Q: What surface of ribosomal protein L7Ae from Anoxynatronum does this 64-residue minibinder cover?
The target sequence is MLGFAARAGKLISGETGSRIAVTKKKAKLMIMAEDAAATTQHEFMQLAERYQTPILKILTRQELGNAIGKSPRAIVVVVDPGFAIQINKRAAE
The starting binder is MSRREREERRDERLLRRLMAFARIFAELAERSGDEADAEDVAAMERLTEAVRRKLERRRRRRRS

Structure prediction before any mutation:
């Protein structure tokens, strides 16, 4: 992987960043807290279905935040090495 | 097979994918040497373990 790909394969947290990652087809897995607000759960379940992004509904917001060293989080998104491959294609243009 | 059982199998497959991503994160961080990548690896490992433990507890309760 190239140095520019250092941000690829990252964890993205927070609703705004996660929404962007999913709608730009960068997300490979979403993890949503079971105690997220109902409106948040509805939105991301619909996004997961629409963009064919697997979603794990597990853990609490507190547990998610603790795992990533941050305050409570309703959602965390994983971006995989496919993102790094796309960065390489950009360099070949 | 019930919807609940299909969801459990899917969640177990997703856990295995999460574990694979954790290994990929570790590989990328080792190659890059970037401290920000090291933080991502630690976060991914903690997240993976938290998910694994919670899914295991759900499986035990379901079989009791």
């Amino acid at each position: 992987m190239l140095g520019f790909a250092a941000r690829a394969g990252k964890l993205i947290s927070g609703e705004t960043g996660s929404r962007i990652a999913v709608t730009k087809k960068k997300a490979k897995l979403m993890i949503m807290a079971e105690d997220a607000a109902a409106t948040t759960q509805h939105e991301f379940m619909q996004l997961a279905e629409r963009y064919q992004t697997p979603i794990l509904k597990i853990l609490t917001r507190q547990e998610l935040g603790n795992a990533i060293g941050k305050s409570p989080r309703a959602i965390v998104v994983v971006v995989d090495p496919g993102f790094a491959i796309q960065i390489n294609k950009r360099a070949a243009e | 097979m019930s919807r609940r059982e299909r969801e459990e199998r899917r969640d177990e497959r997703l856990l295995r994918r999460l574990m694979a991503f954790a290994r990929i994160f570790a590989e990328l961080a080792e190659r890059s040497g970037d401290e920000a990548d090291a933080e991502d690896v630690a976060a991914m490992e903690r997240l993976t373990e938290a998910v694994r433990r919670k899914l295991e507890r759900r499986r035990r309760r379901r079989r009791s």

A: Its two helices lie across a largely nonpolar patch that includes the target's Leu11, Leu29, Ile31, Leu56, Ile58, Leu59 and Val78, with charged residues around the rim. All structures and binding effects here are computed and would need testing by experiment. Each mutant is compared with the reference, the best design so far.

Q: Is A43F expected to increase the binder's affinity for the target?

A: No, little change is expected. In the second helix, alanine and phenylalanine both rest against the target's Ile68, and the ring finds no new partner.

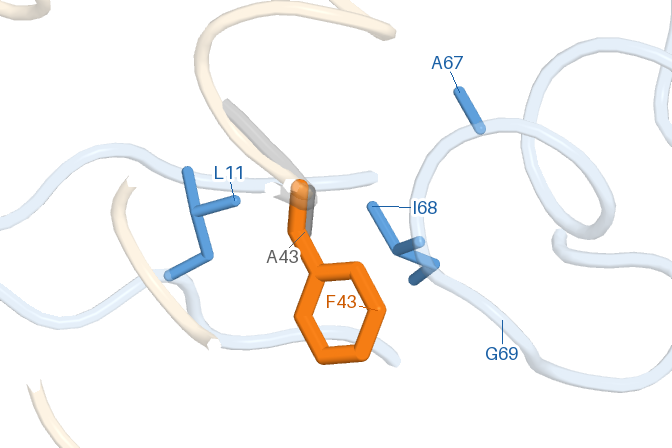
A43F near the target's Ala67 and Ile68, with the old side chain gray, the new one orange and target residues blue. Each close-up shows one of several predicted models, with close polar atoms joined by dashes; the description keeps to bonds found in a majority of the models.

Q: Does R10E/D11E leave predicted binding increased, decreased or unchanged?

A: Essentially unchanged. The first helix loses Arg10's hydrogen bond to the backbone of the target's Ile55, which therefore seems dispensable. Glu11 touches the target's Leu56 as aspartate does.

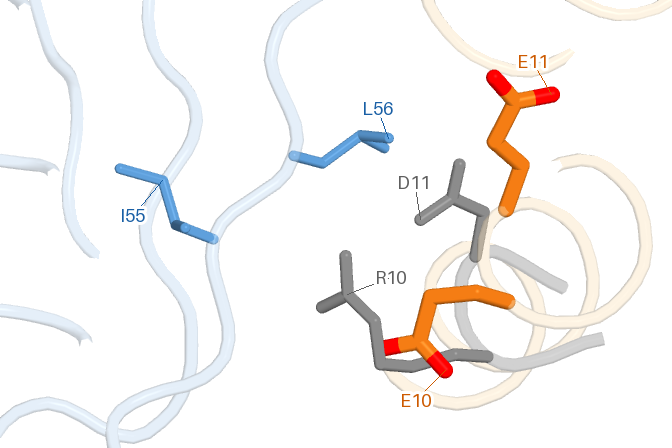
R10E/D11E beside the target's Ile55 and Leu56.

Q: Is R46Q/L47M harmful or helpful?

A: Harmful, the prediction says. In the second helix, Gln46 lacks arginine's hydrogen bond to the backbone of the target's Ala67. Met47 keeps the target's Ile31 and trades Ala67 for Leu11, Leu64, Ile68 and Val76, but wider contact need not mean better fit. Either replacement could be responsible.

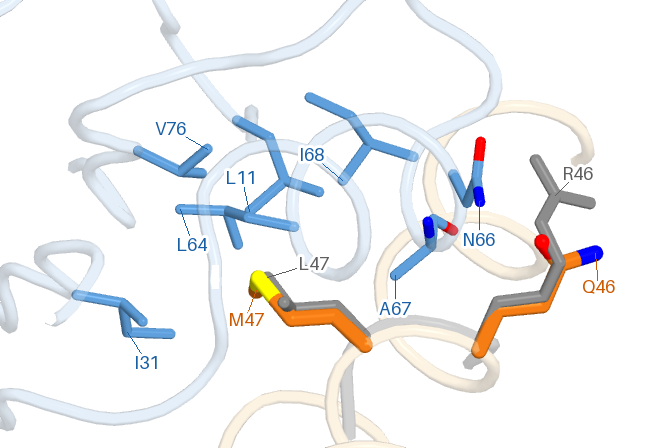
R46Q/L47M with the target's Ile31, Leu64, Ala67 and Ile68.

Q: What consequence does F21L/L55I have for binding?

A: Predicted binding strengthens, and this mutant becomes the reference. Leu21, in the first helix, keeps phenylalanine's contacts with the target's Lys28, Val78 and Pro81, while the binder's Ile55, in the second, stays on the target's Ile58. The binder's Arg17 replaces its Leu14 against the target's Pro54. A subtly better fit is possible, but neither replacement can be credited alone.

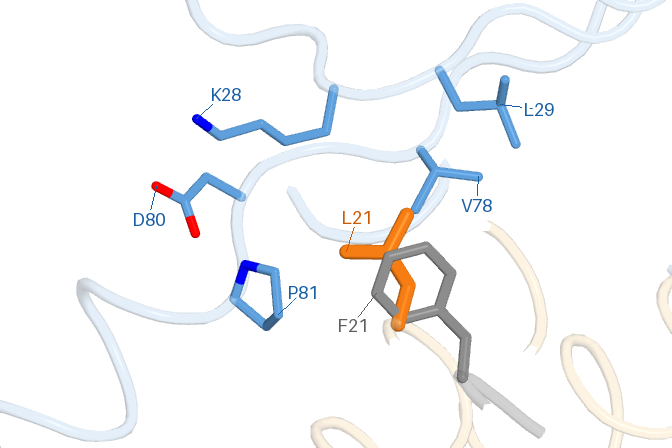
F21L among the target's Lys28, Val78 and Pro81.

Q: Should M44E raise affinity?

A: No, a large decrease is expected. Met44, in the second helix, lies against the target's Leu11 and Val78, whereas glutamate keeps only Leu11. Taking a charge out of water and placing it among nonpolar groups is probably costly.

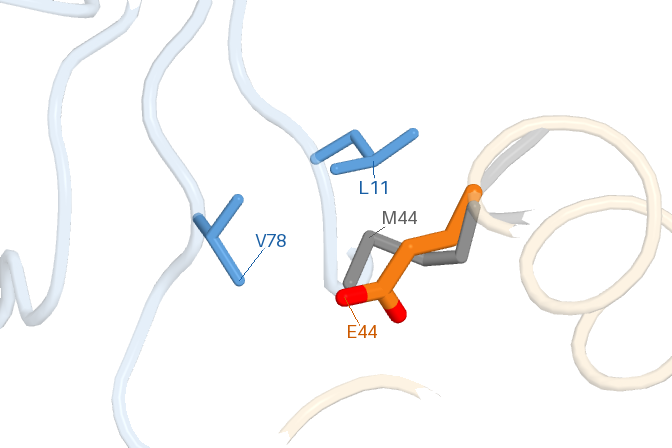
M44E beside the target's Leu11 and Val78.

Q: How would you classify the effect of L47K on binding?

A: Sharply decreased in the prediction. The binder's Leu47 nestles against the target's Ile31, Ala67 and Ile68. With lysine, no reliable bound arrangement emerges, so its contacts are unknown. This nonpolar site likely cannot accommodate a charge.

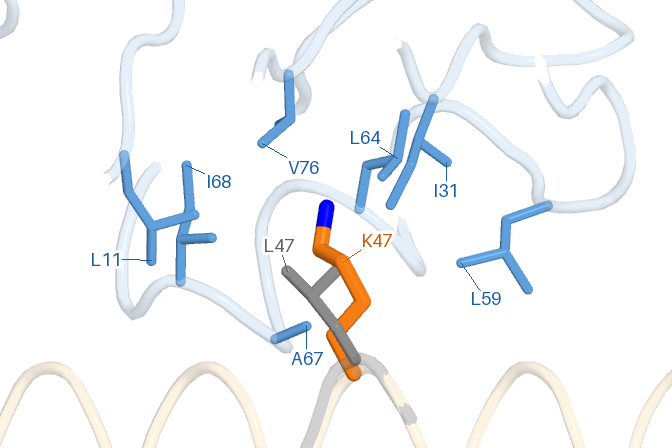
L47K laid onto the earlier design's pose, near the target's Ile31, Ala67 and Ile68.

Q: Does D40W/R58Q help or harm?

A: It is predicted to harm. In the second helix, Asp40 only grazes the target's Lys10 and Leu11, and tryptophan settles against Lys10. Gln58 gives up arginine's salt bridge to the target's Glu34 and its contact with Ile58, while the binder's Arg17 approaches the like-charged target Lys28. The lost bridge is a plausible cause, though not an isolated one.

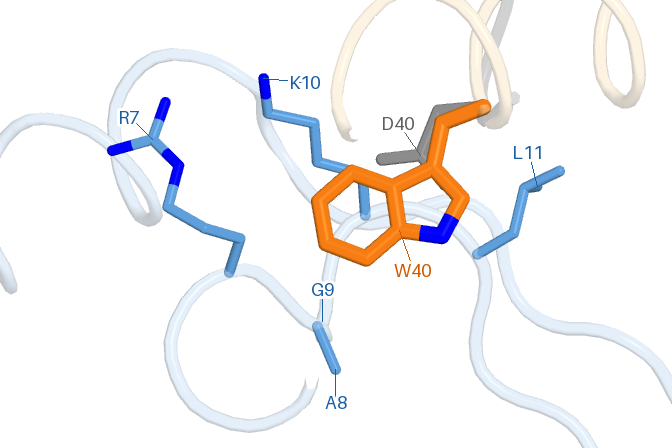
D40W near the target's Lys10 and Leu11.

Q: What does I24W do to binding?

A: Almost nothing, as modelled. Tryptophan in the first helix keeps isoleucine's contact with the target's Pro81 and adds Asp80, so this edge seems to accept bulk without rewarding it.

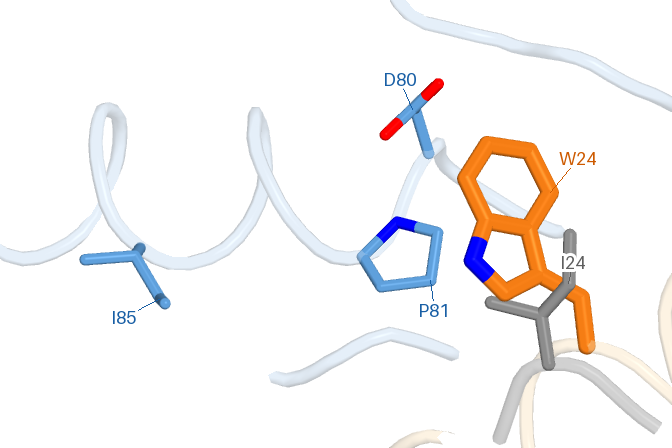
I24W beside the target's Asp80 and Pro81.

Q: Is higher affinity expected from L14A/R58Y?

A: No, lower affinity is expected. Ala14, in the first helix, still touches the target's Leu56 but offers less nonpolar surface than leucine. Tyr58 stays on the target's Ile58, with a hydrogen bond to Glu34 replacing the salt bridge. Either could account for the loss.

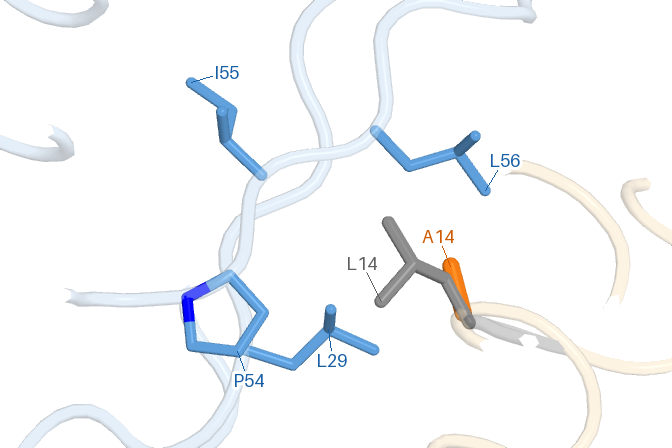
L14A near the target's Pro54 and Leu56.

Q: With V51I, is predicted binding increased, decreased or unchanged?

A: About unchanged. Both branched side chains reach from the second helix to the target's Leu56, Ile58 and Leu59, so there appears to be room for the extra carbon.

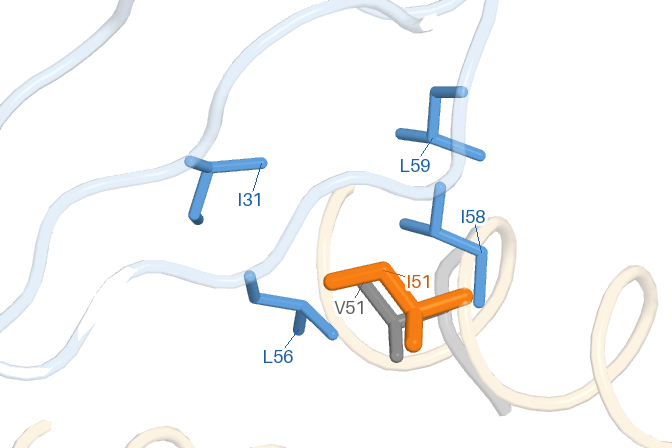
V51I among the target's Leu56, Ile58 and Leu59.

Q: Is L28R/I55L harmful or helpful?

A: Neither, by the prediction. In the first helix, Leu28 merely brushes the target's Ile85, while arginine leans on Pro81. The restored Leu55 still meets the target's Ile58. This hints that the earlier gain owes more to the binder's Leu21, although Arg28 could mask a loss.

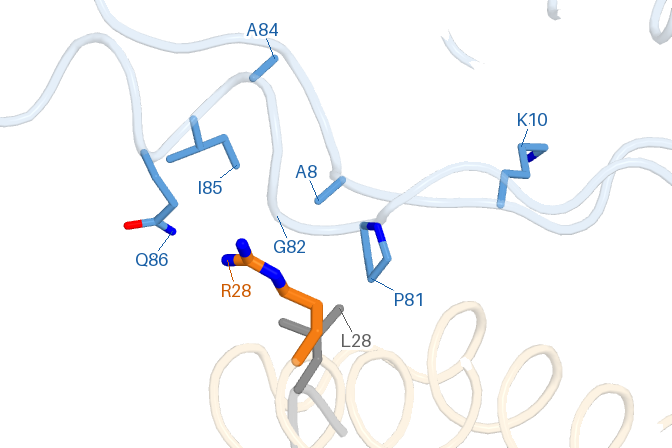
L28R near the target's Pro81 and Ile85.

Q: What follows for binding from L21F/A43W?

A: Predicted binding weakens. The restored Phe21 keeps the target's Lys28 and Val78 but misses Pro81, and Trp43 extends beyond the target's Ile68 to Leu11 and Lys70. The binder's Arg17 also leaves the target's Pro54. Either large ring might disturb the fit.

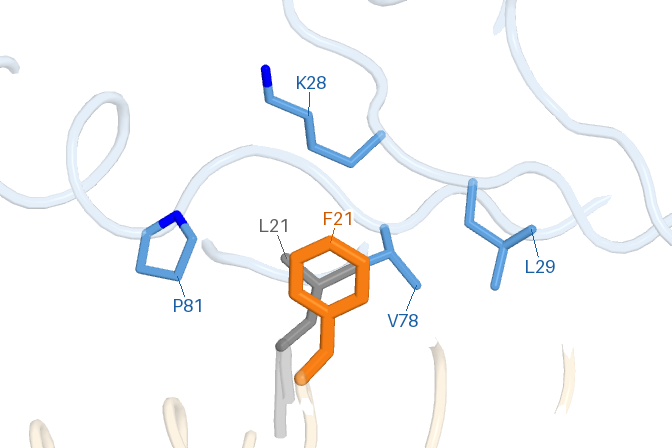
L21F among the target's Lys28, Val78 and Pro81.

Q: Is F25V expected to increase affinity?

A: No, it should stay about the same. Valine in the first helix retains phenylalanine's contacts with the target's Lys10 and Pro81 while losing Val78, so the ring seems optional.

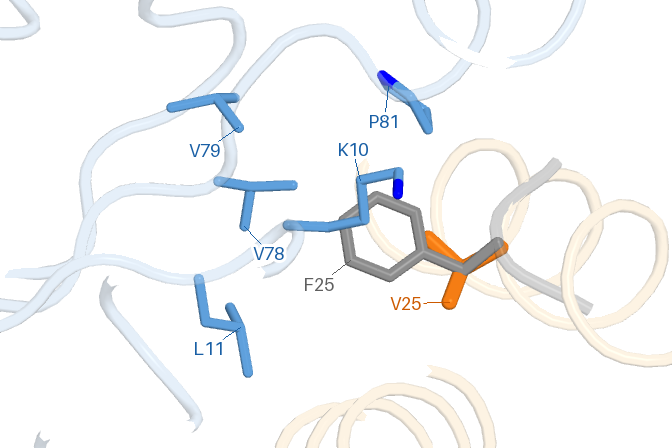
F25V near the target's Lys10, Val78 and Pro81.

Q: How would you classify binding with L21I/E39Y?

A: Decreased, as computed. The binder's Ile21 keeps the target's Lys28 and Val78 but loses Pro81. In the second helix, Glu39 has no lasting partner, whereas tyrosine hydrogen-bonds to the backbone of the target's Ile68. Isoleucine's branching near the backbone may suit the site less well, but its effect cannot be separated from tyrosine's.

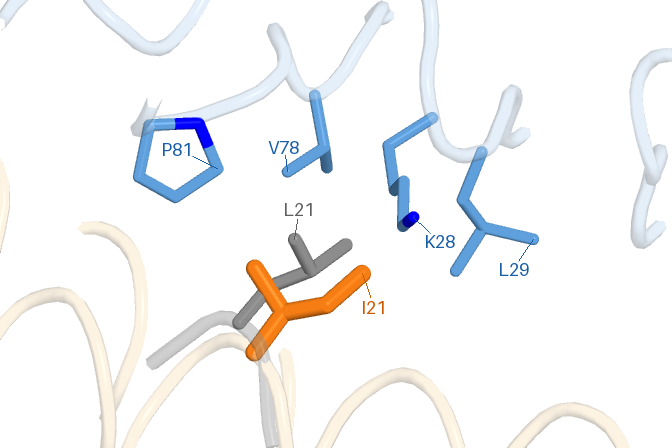
L21I among the target's Lys28, Val78 and Pro81.

Q: Would E39S help or harm?

A: Neither is predicted. Neither glutamate nor serine at this binder position holds a persistent contact with the target, so the charge appears unimportant.

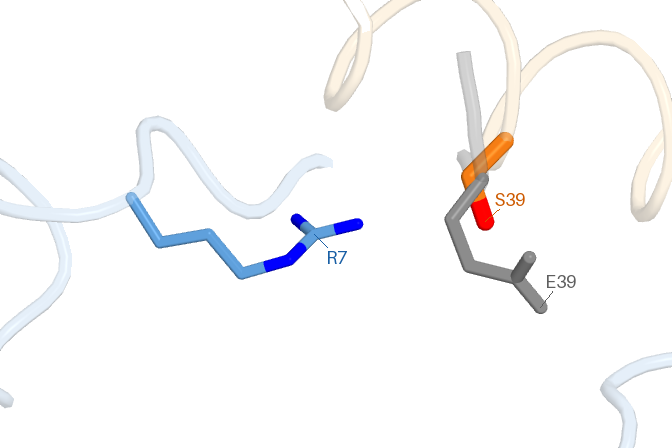
E39S near the target's Arg7.

Q: What consequence does F25Y have?

A: Predicted binding is essentially unchanged. The binder's Tyr25 keeps the target's Val78 and Pro81, exchanges Lys10 for Gly9 and hydrogen-bonds to the backbone of Val79. That bond may only repay the cost of taking the hydroxyl out of water.

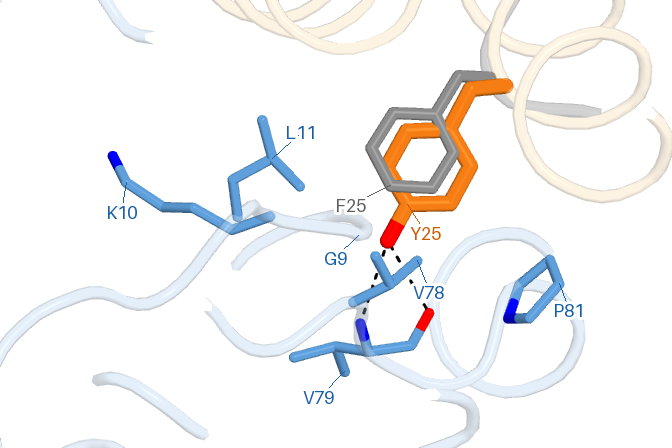
F25Y with the target's Gly9, Val78, Val79 and Pro81.

Q: Should L28H raise affinity?

A: Yes, an increase is expected, and this mutant becomes the reference. Histidine rests on the target's Pro81, where leucine only skims Ile85. The binder's Leu21 also gains the target's Leu29, and the binder's Asp37 forms a salt bridge with the target's Arg7. Arginine at position 28 reaches Pro81 too, without a gain in its mutant, so the ring's shape or these wider adjustments may be what matters.

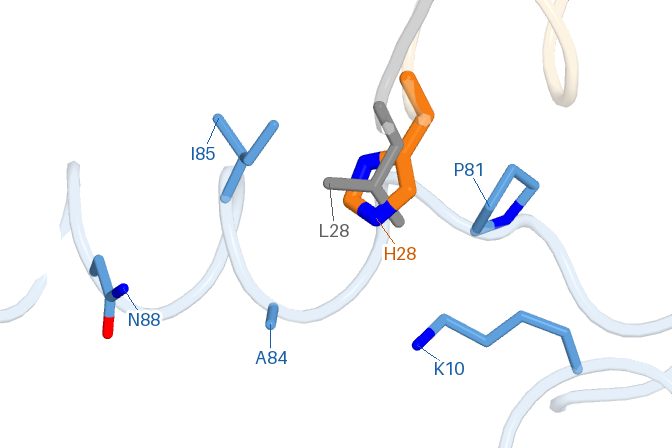
L28H near the target's Pro81 and Ile85.

Q: Does A20G/A50L leave predicted binding increased, decreased or unchanged?

A: Roughly unchanged. Position 20, in the first helix, stays clear of the target as alanine or glycine. Leu50, in the second, keeps alanine's contact with the target's Leu59 and adds Glu63, while the binder's Leu18 loses the target's Ile31. These shifts may cancel.

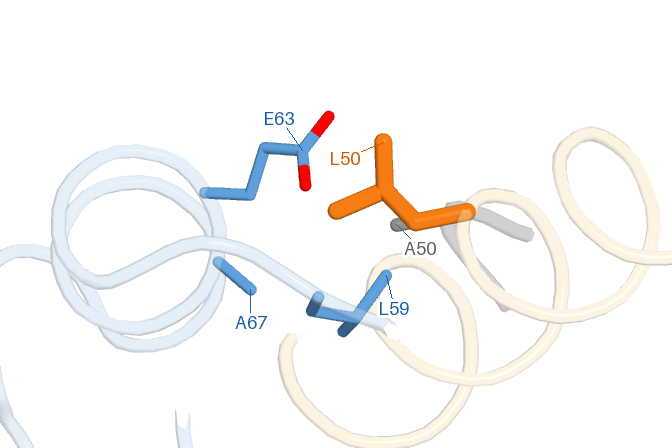
A50L beside the target's Leu59 and Glu63.

Q: Which design comes out best overall?

A: The one carrying F21L/L55I/L28H, which has a confidently modelled interface and is predicted to bind better than the starting design.
Its sequence is MSRREREERRDERLLRRLMALARIFAEHAERSGDEADAEDVAAMERLTEAVRRKIERRRRRRRS

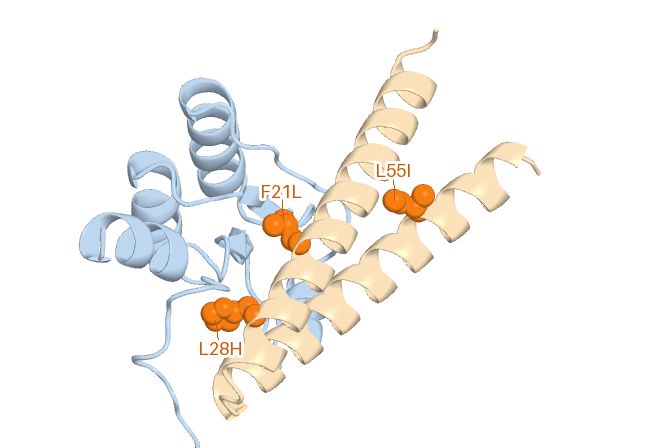
The final complex, with the target pale blue, the binder pale orange and the side chains that differ from the start as orange spheres.

Q: What does this target want from a binder?

A: Above all, the predictions favor a nonpolar center: the binder's Met44 against the target's Leu11 and Val78, and its Leu47 against the target's Ile31 and Ala67. Charge at either position is the clearest thing to avoid. The binder's Leu14, Leu18, Val51 and Ile55 extend that nonpolar face.

The predictions also favor histidine at binder position 28, against the target's Pro81. On evidence from paired replacements only, they favor leucine at 21 and keeping Arg46 for the backbone of the target's Ala67 and Arg58 for the target's Glu34. Binder positions 24, 25, 39 and 43 tolerate the single replacements tried, but extra bulk or a new hydrogen bond at the rim does not by itself promise stronger predicted binding.